# Mutating a minibinder against stage III sporulation protein AG

The target is stage III sporulation protein AG from Clostridia.

Target sequence: MVAGLPVTRKNSKTAEDQNAEKTRLESRLEELLSNVEGVGEVEVIIMTGDEGNTENFSISGNNEVTGVLVAAQGAGSAVTVQNIQQAIMALFQIDANKIRIMKMK

Starting binder: QSSSEYEIIYKLITFLLDFLKSLKSGERKKAKFPMILSVKGNDPEKVRIQLKNAGLKFLRDILPPGGLSIDDFLVEVEIDEENKEVSMTIEKQ

The two are predicted to dock like this:
Amino acid sequence: MVAGLPVTRKNSKTAEDQNAEKTRLESRLEELLSNVEGVGEVEVIIMTGDEGNTENFSISGNNEVTGVLVAAQGAGSAVTVQNIQQAIMALFQIDANKIRIMKMK
Amino acid sequence: QSSSEYEIIYKLITFLLDFLKSLKSGERKKAKFPMILSVKGNDPEKVRIQLKNAGLKFLRDILPPGGLSIDDFLVEVEIDEENKEVSMTIEKQ
Repeated sequence: MVAGLPVTRKNSKTAEDQNAEKTRLESRLEELLSNVEGVGEVEVIIMTGDEGNTENFSISGNNEVTGVLVAAQGAGSAVTVQNIQQAIMALFQIDANKIRIMKMK
Repeated sequence: QSSSEYEIIYKLITFLLDFLKSLKSGERKKAKFPMILSVKGNDPEKVRIQLKNAGLKFLRDILPPGGLSIDDFLVEVEIDEENKEVSMTIEKQ
């Protein structure tokens, strides 16, 4: 089936291209968050899918961020956890219940 | 050609990092960074305000104040609806 459904998503990116973009974004976000006082080393996993809430933030594709997992060295501090959470909410415009922050060590 | 959610967020993060590196070098800079953003079926003015507030929140509230003095910064966001473009300009007062 070559033309039965809307073509905007297929004309935009393949799944492999979107995974590469996601990985690039994860690395850049790790760099940004590591500059926040109290965070230390950090790893980020960005989750995408087709069942996410579409009312918050939608860019020209049908892929959207449905969750963000953050492991941070400084996540033993409640202040640091709140700062990371607020940063993710500001960047992705997603609710706090889609953000999971845990201590790396 | 078409922008994805990742690319727009990536450009915003890169813009913030570039601005931080500029301040860490001790230089004062005026920077203007165009962003391309697709506005989903809504009021472009609300998008402008949301992007401006996100930039201000990072510069003033979230990034470390001890290594960064940002109280005098102006953040302006302009939307070009005809070209589906958004530009963000940060200027130190």

All structures and effects described here come from prediction and may not reflect real binding.

## Step 1

Problem: Does L56→R make the binder stick better to the target?

Solution: No, predicted binding worsens. Binder L56, in helix 2, has no lasting contact with the target, yet the arginine variant cannot be placed reliably. Contacts do not explain this, though the leucine may support the binder's own fold.

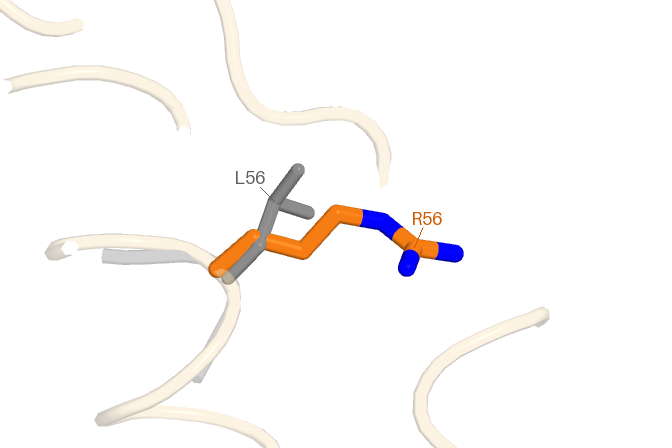
L56→R overlaid on the earlier pose, with the old side chain gray and the new one orange; target residues, blue in these close-ups, are too distant to appear here. These views use one predicted model apiece and draw its polar contacts as dashes; some don't hold up in repeat predictions, and the text doesn't count them.

## Step 2

Problem: If E5→R were the only difference from the current lead, would binding remain the same?

Solution: No, it is expected to decrease. In binder helix 1, E5 rests against target V65 and hydrogen-bonds to its backbone. Arginine is longer and oppositely charged, which may disrupt that fit, and its binding mode is uncertain.

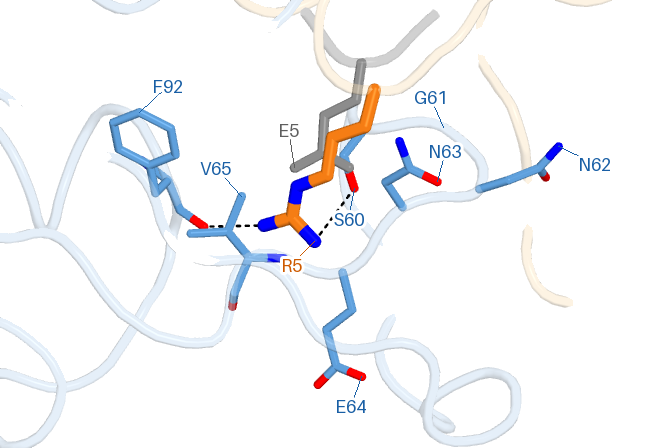
E5→R near target N63, E64 and V65.

## Step 3

Problem: Is F58→R likely to hurt the interaction?

Solution: Yes, the predicted damage is severe. From binder helix 2, F58 nestles among target L32, A87 and L91. Burying a charge among these nonpolar residues is probably costly, and no dependable complex emerges.

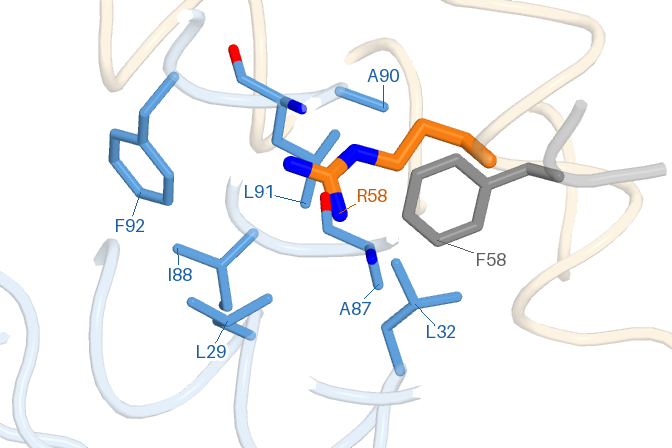
F58→R overlaid on the earlier pose, near target L32, A87 and L91.

## Step 4

Problem: Does Y10→F reduce how well the binder holds onto the target?

Solution: Yes, the modelled hold is greatly reduced. Y10, in binder helix 1, lies against target R24, L25 and R28. Phenylalanine lacks only the hydroxyl, yet its placement becomes unreliable, suggesting that a polar tip matters beside the arginines.

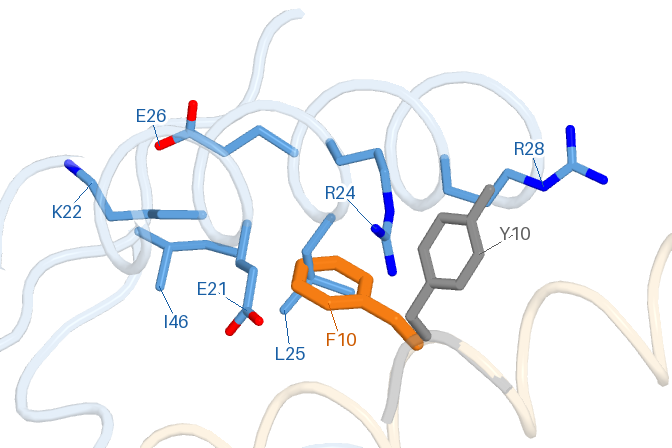
Y10→F overlaid on the earlier pose, near target R24, L25 and R28.

## Step 5

Problem: Relative to the current lead, is Y10→F/L16→I a tighter or a looser binder?

Solution: Looser, by prediction. Besides removing the hydroxyl again, this reshapes binder L16, a helix 1 residue touching target L32. The drop is smaller than with Y10→F alone, but neither variant settles convincingly on the target, so any compensation by isoleucine is unexplained.

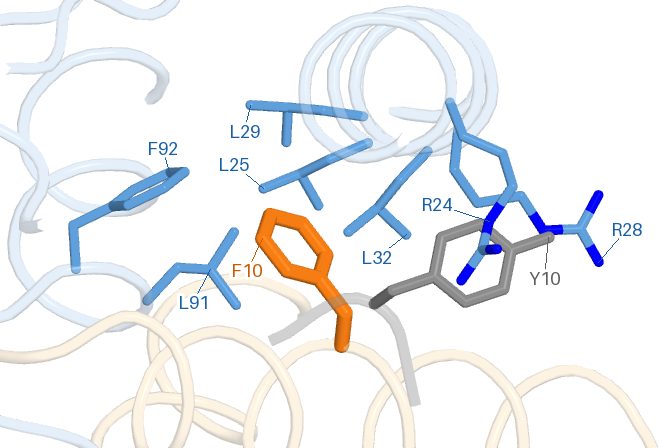
Y10→F overlaid on the earlier pose, near target R24, L25, R28 and L32.

## Step 6

Problem: Does Y10→W improve the binder's grip?

Solution: No, the predicted grip is far weaker, with no trustworthy pose. Tryptophan keeps binder position 10 aromatic, but its larger rings and differently placed polar group may not suit tyrosine's spot along target R24, L25 and R28.

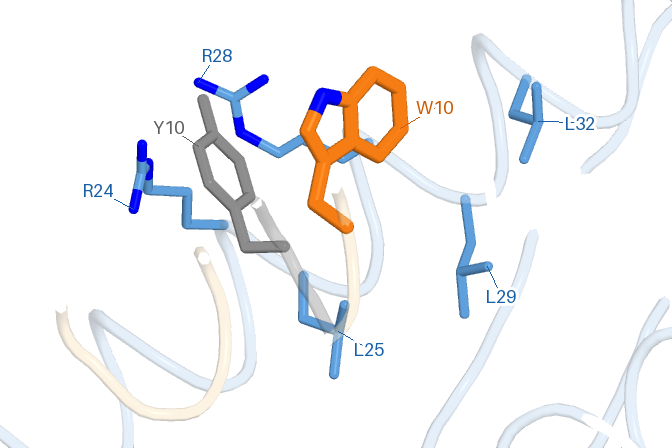
Y10→W near target R24, L25 and R28.

## Step 7

Problem: Would binding stay the same with S2→T/Y10→R?

Solution: No, computed binding falls sharply and the docking becomes doubtful. Binder S2, in a loop, only grazes target K13. Arginine replacing Y10 could be repelled by target R24 and R28, although the two mutations are not tested separately.

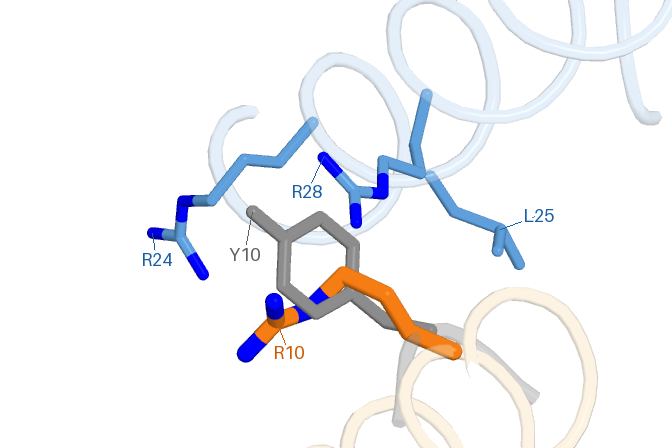
Y10→R near target R24, L25 and R28.

## Step 8

Problem: Is I9→K likely to harm the interaction?

Solution: Yes, it is predicted to. Binder I9, in helix 1, meets target L25 and F92. Lysine brings a charge to this greasy patch, which may be why the variant finds no convincing position.

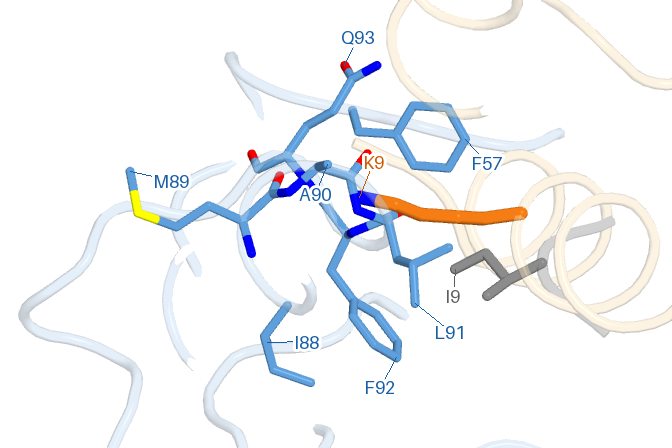
I9→K overlaid on the earlier pose, near target L91 and F92.

## Step 9

Problem: Does Y10→Q weaken the binder's hold?

Solution: Yes, the expected hold is much weaker, and the arrangement is uncertain. Glutamine is polar but has no ring to lay against target R24, L25 and R28. Together with Y10→F, this suggests that binder position 10 needs both ring and hydroxyl.

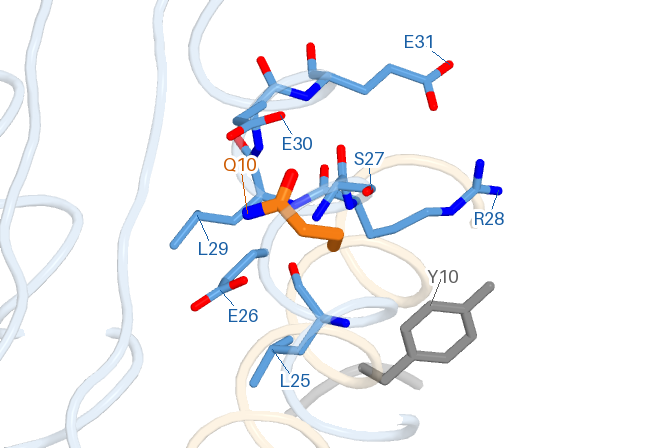
Y10→Q overlaid on the earlier pose, near target L25, R28 and L29.

## Step 10

Problem: Is Y6→W/Y10→H tighter or looser than the current lead?

Solution: Looser in the prediction, with no reliable placement. Binder Y6, one helical turn from Y10, touches target E21, K22, L25 and T48. One ring grows while the other shrinks, and either change could spoil the fit around target L25.

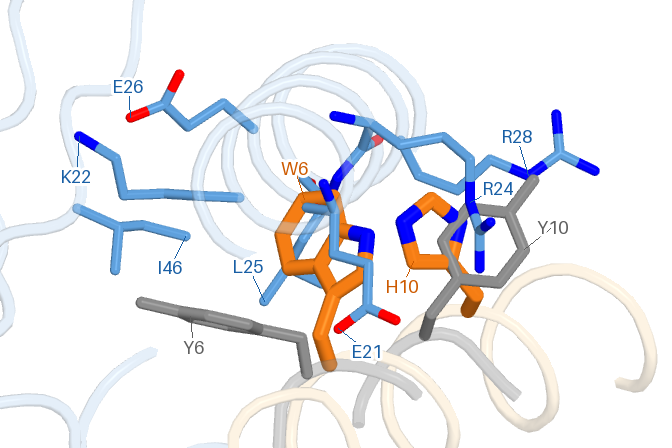
Y6→W/Y10→H overlaid on the earlier pose, near target E21, K22, L25 and R28.

## Step 11

Problem: Does Y6→D make the binder stick better?

Solution: No, predicted binding is much worse, and the pose is unresolved. Aspartate removes the broad ring that the binder lays over target K22 and L25, and brings a negative charge near target E21. Both effects plausibly contribute.

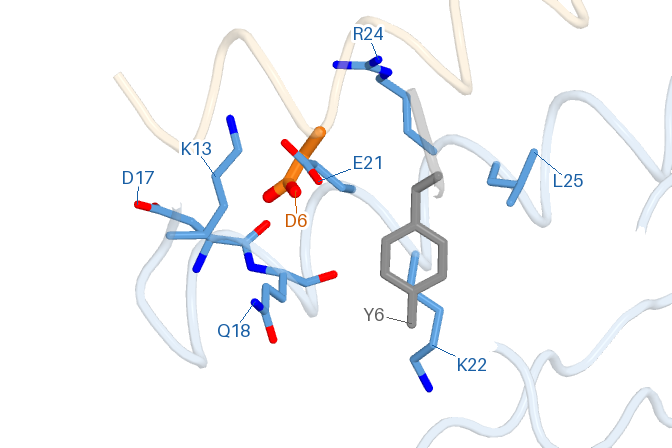
Y6→D overlaid on the earlier pose, near target E21, K22 and L25.

## Step 12

Problem: With E5→V/L17→Y as the only changes, would binding remain the same?

Solution: No, it is predicted to decrease, leaving the complex poorly defined. Valine cannot make the side-chain hydrogen bond from binder E5 to target V65. Tyrosine may crowd the spot where binder L17, in helix 1, meets target R28, E31 and L32. Either could be responsible.

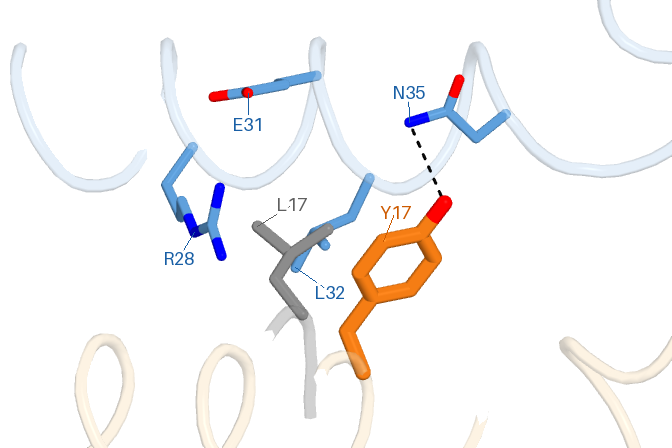
L17→Y near target R28, E31, L32 and N35.

## Step 13

Problem: Is E5→Q likely to hurt the interaction?

Solution: No, it is predicted to help greatly, and this variant becomes the current lead. Binder Q5 gives up the contacts with target V65 and makes no persistent new ones, while binder A54 now touches target A90. Contacts hardly explain so large a gain. Losing the negative charge may help, but arginine does that too and fares worse, so glutamine's neutrality and size may both matter.

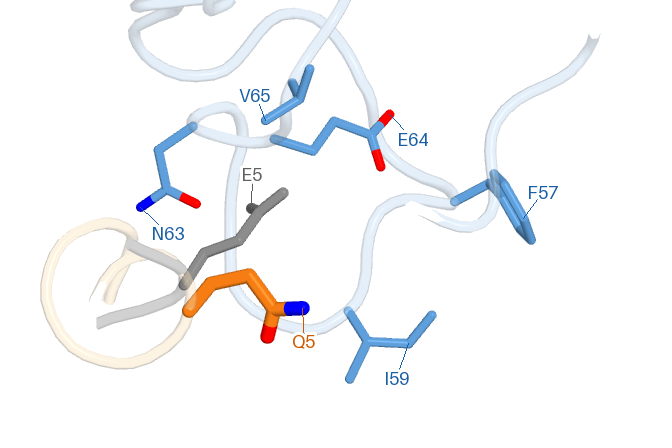
E5→Q near target N63, E64 and V65.

## Step 14

Problem: Does I13→V/T14→N loosen the binder's hold?

Solution: No, the modelled hold is essentially unaffected, so the current lead stays. In binder helix 1, the smaller V13 still reaches target R28, L29, L32 and L91. N14 preserves threonine's hydrogen bond to target R28 and also leans against it. The retained contacts probably account for the tolerance.

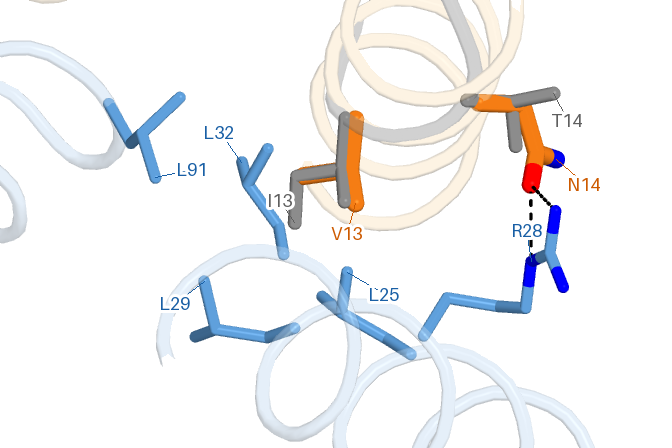
I13→V/T14→N near target R28, L29, L32 and L91.

## Step 15

Problem: Compared with the current lead, does Q50→E bind more tightly or more loosely?

Solution: Far more loosely, by prediction, and without a credible pose. Binder Q50, in helix 2, touches target Q93 and hydrogen-bonds to the backbone of target L91. Glutamate has a similar shape but cannot donate a hydrogen bond, and its charge may be unwelcome beside a backbone carbonyl.

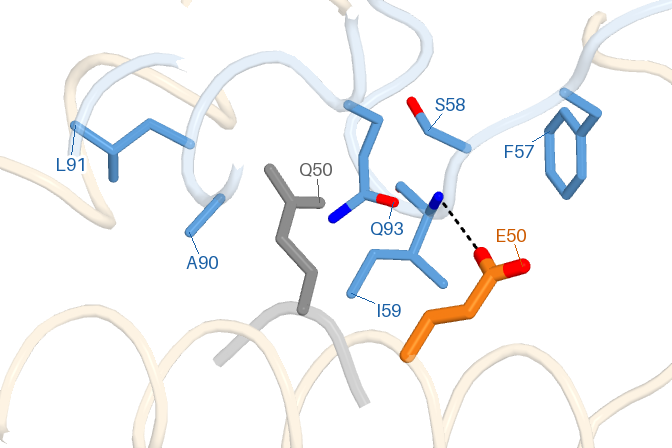
Q50→E near target A90, L91 and Q93.

## Step 16

Problem: Does L17→M help the binder stick?

Solution: No, predicted binding drops steeply. Methionine still touches target R28, E31 and L32, but the binder shifts. Its S4, Q5 and I8 gain contacts with target E21, E64 and S60, respectively. Meanwhile, binder L16 leaves target L32, and binder K24 and Q50 lose their hydrogen bonds to target N35 and L91. Leucine's branched shape may seat the helix better than flexible methionine.

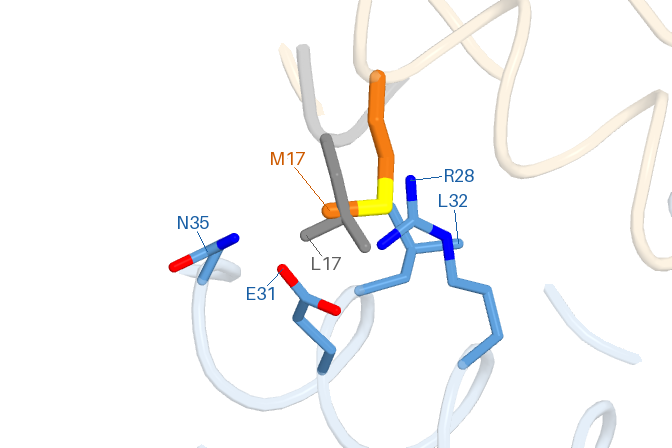
L17→M near target R28, E31, L32 and N35.

## Step 17

Problem: If P34→K/F58→W were the only difference from the current lead, would binding be unchanged?

Solution: No, it is expected to increase, and both mutations are carried forward. Binder position 34, in strand 1, has no stable target contact before or after. Binder W58 keeps phenylalanine's contacts with target L32, A87 and L91, reaches L33 and V36, and hydrogen-bonds to the A87 backbone. Binder Y10 also gains a hydrogen bond to target R28. Better filling by tryptophan is a plausible cause, but neither mutation is tested alone.

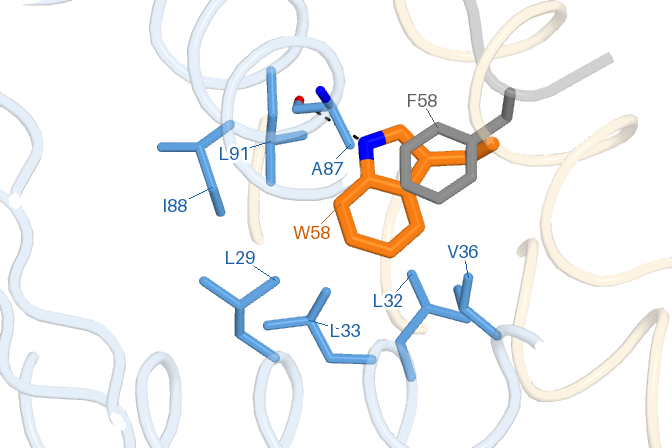
F58→W among target L32, L33, V36, A87 and L91.

## Step 18

Problem: Is D61→L likely to damage the interaction?

Solution: No, it is predicted to help, and the variant becomes the current lead. Binder D61, in helix 2, has no regular target partner, whereas leucine reaches target V36 and N83. This added nonpolar surface apparently outweighs the lost contacts of binder Y6 with target K22 and binder W58 with target V36.

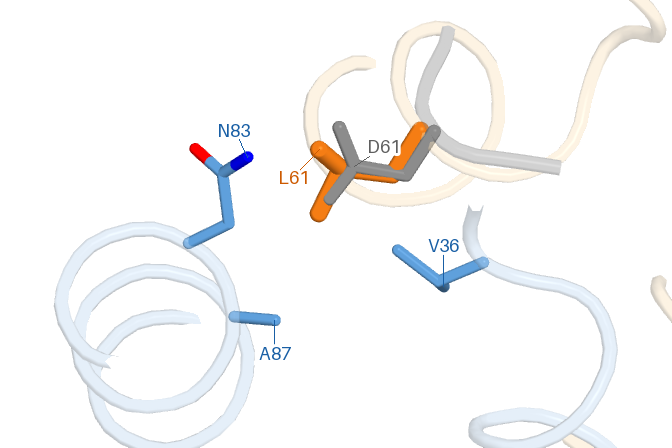
D61→L near target V36, N83 and A87.

## The resulting design

The best design carries E5→Q/P34→K/F58→W/D61→L. It has a confidently modelled interface and is predicted to bind far better than the starting binder.

Final binder: QSSSQYEIIYKLITFLLDFLKSLKSGERKKAKFKMILSVKGNDPEKVRIQLKNAGLKWLRLILPPGGLSIDDFLVEVEIDEENKEVSMTIEKQ

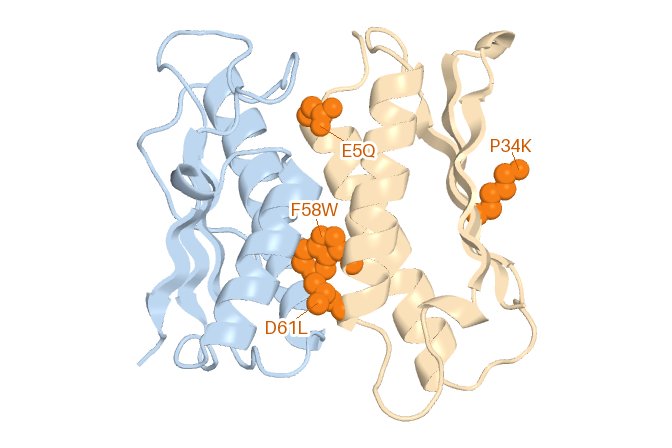
The final complex, with the target pale blue, the binder pale orange and the mutated side chains as orange spheres.

## What this target wants from a binder

The predictions favor nonpolar side chains covering the target's helical patch of L25, L29, L32, A87, L91 and F92. Binder helix 1 supplies I9, I13, L16 and L17, with V13 tolerated alongside N14. Helix 2 supplies a large aromatic at 58, here tryptophan, and L61 and I62 extend the coverage across target V36 and L32.

At the rim, they favor tyrosines at binder positions 6 and 10, whose rings lie against target L25. In the final model, Y6 hydrogen-bonds to target E21 and R24, and Y10 to target R28. Binder K21 forms a salt bridge with target E31, and binder K24 hydrogen-bonds to target N35. Neutral glutamine is preferred over glutamate at binder positions 5 and 50.

The predictions disfavor positive charge at binder positions 5, 9, 56 and 58, and aspartate at 6. They also argue against seemingly mild swaps such as Y10→F and L17→M, where a missing hydroxyl or a different shape appears enough to unsettle the interface.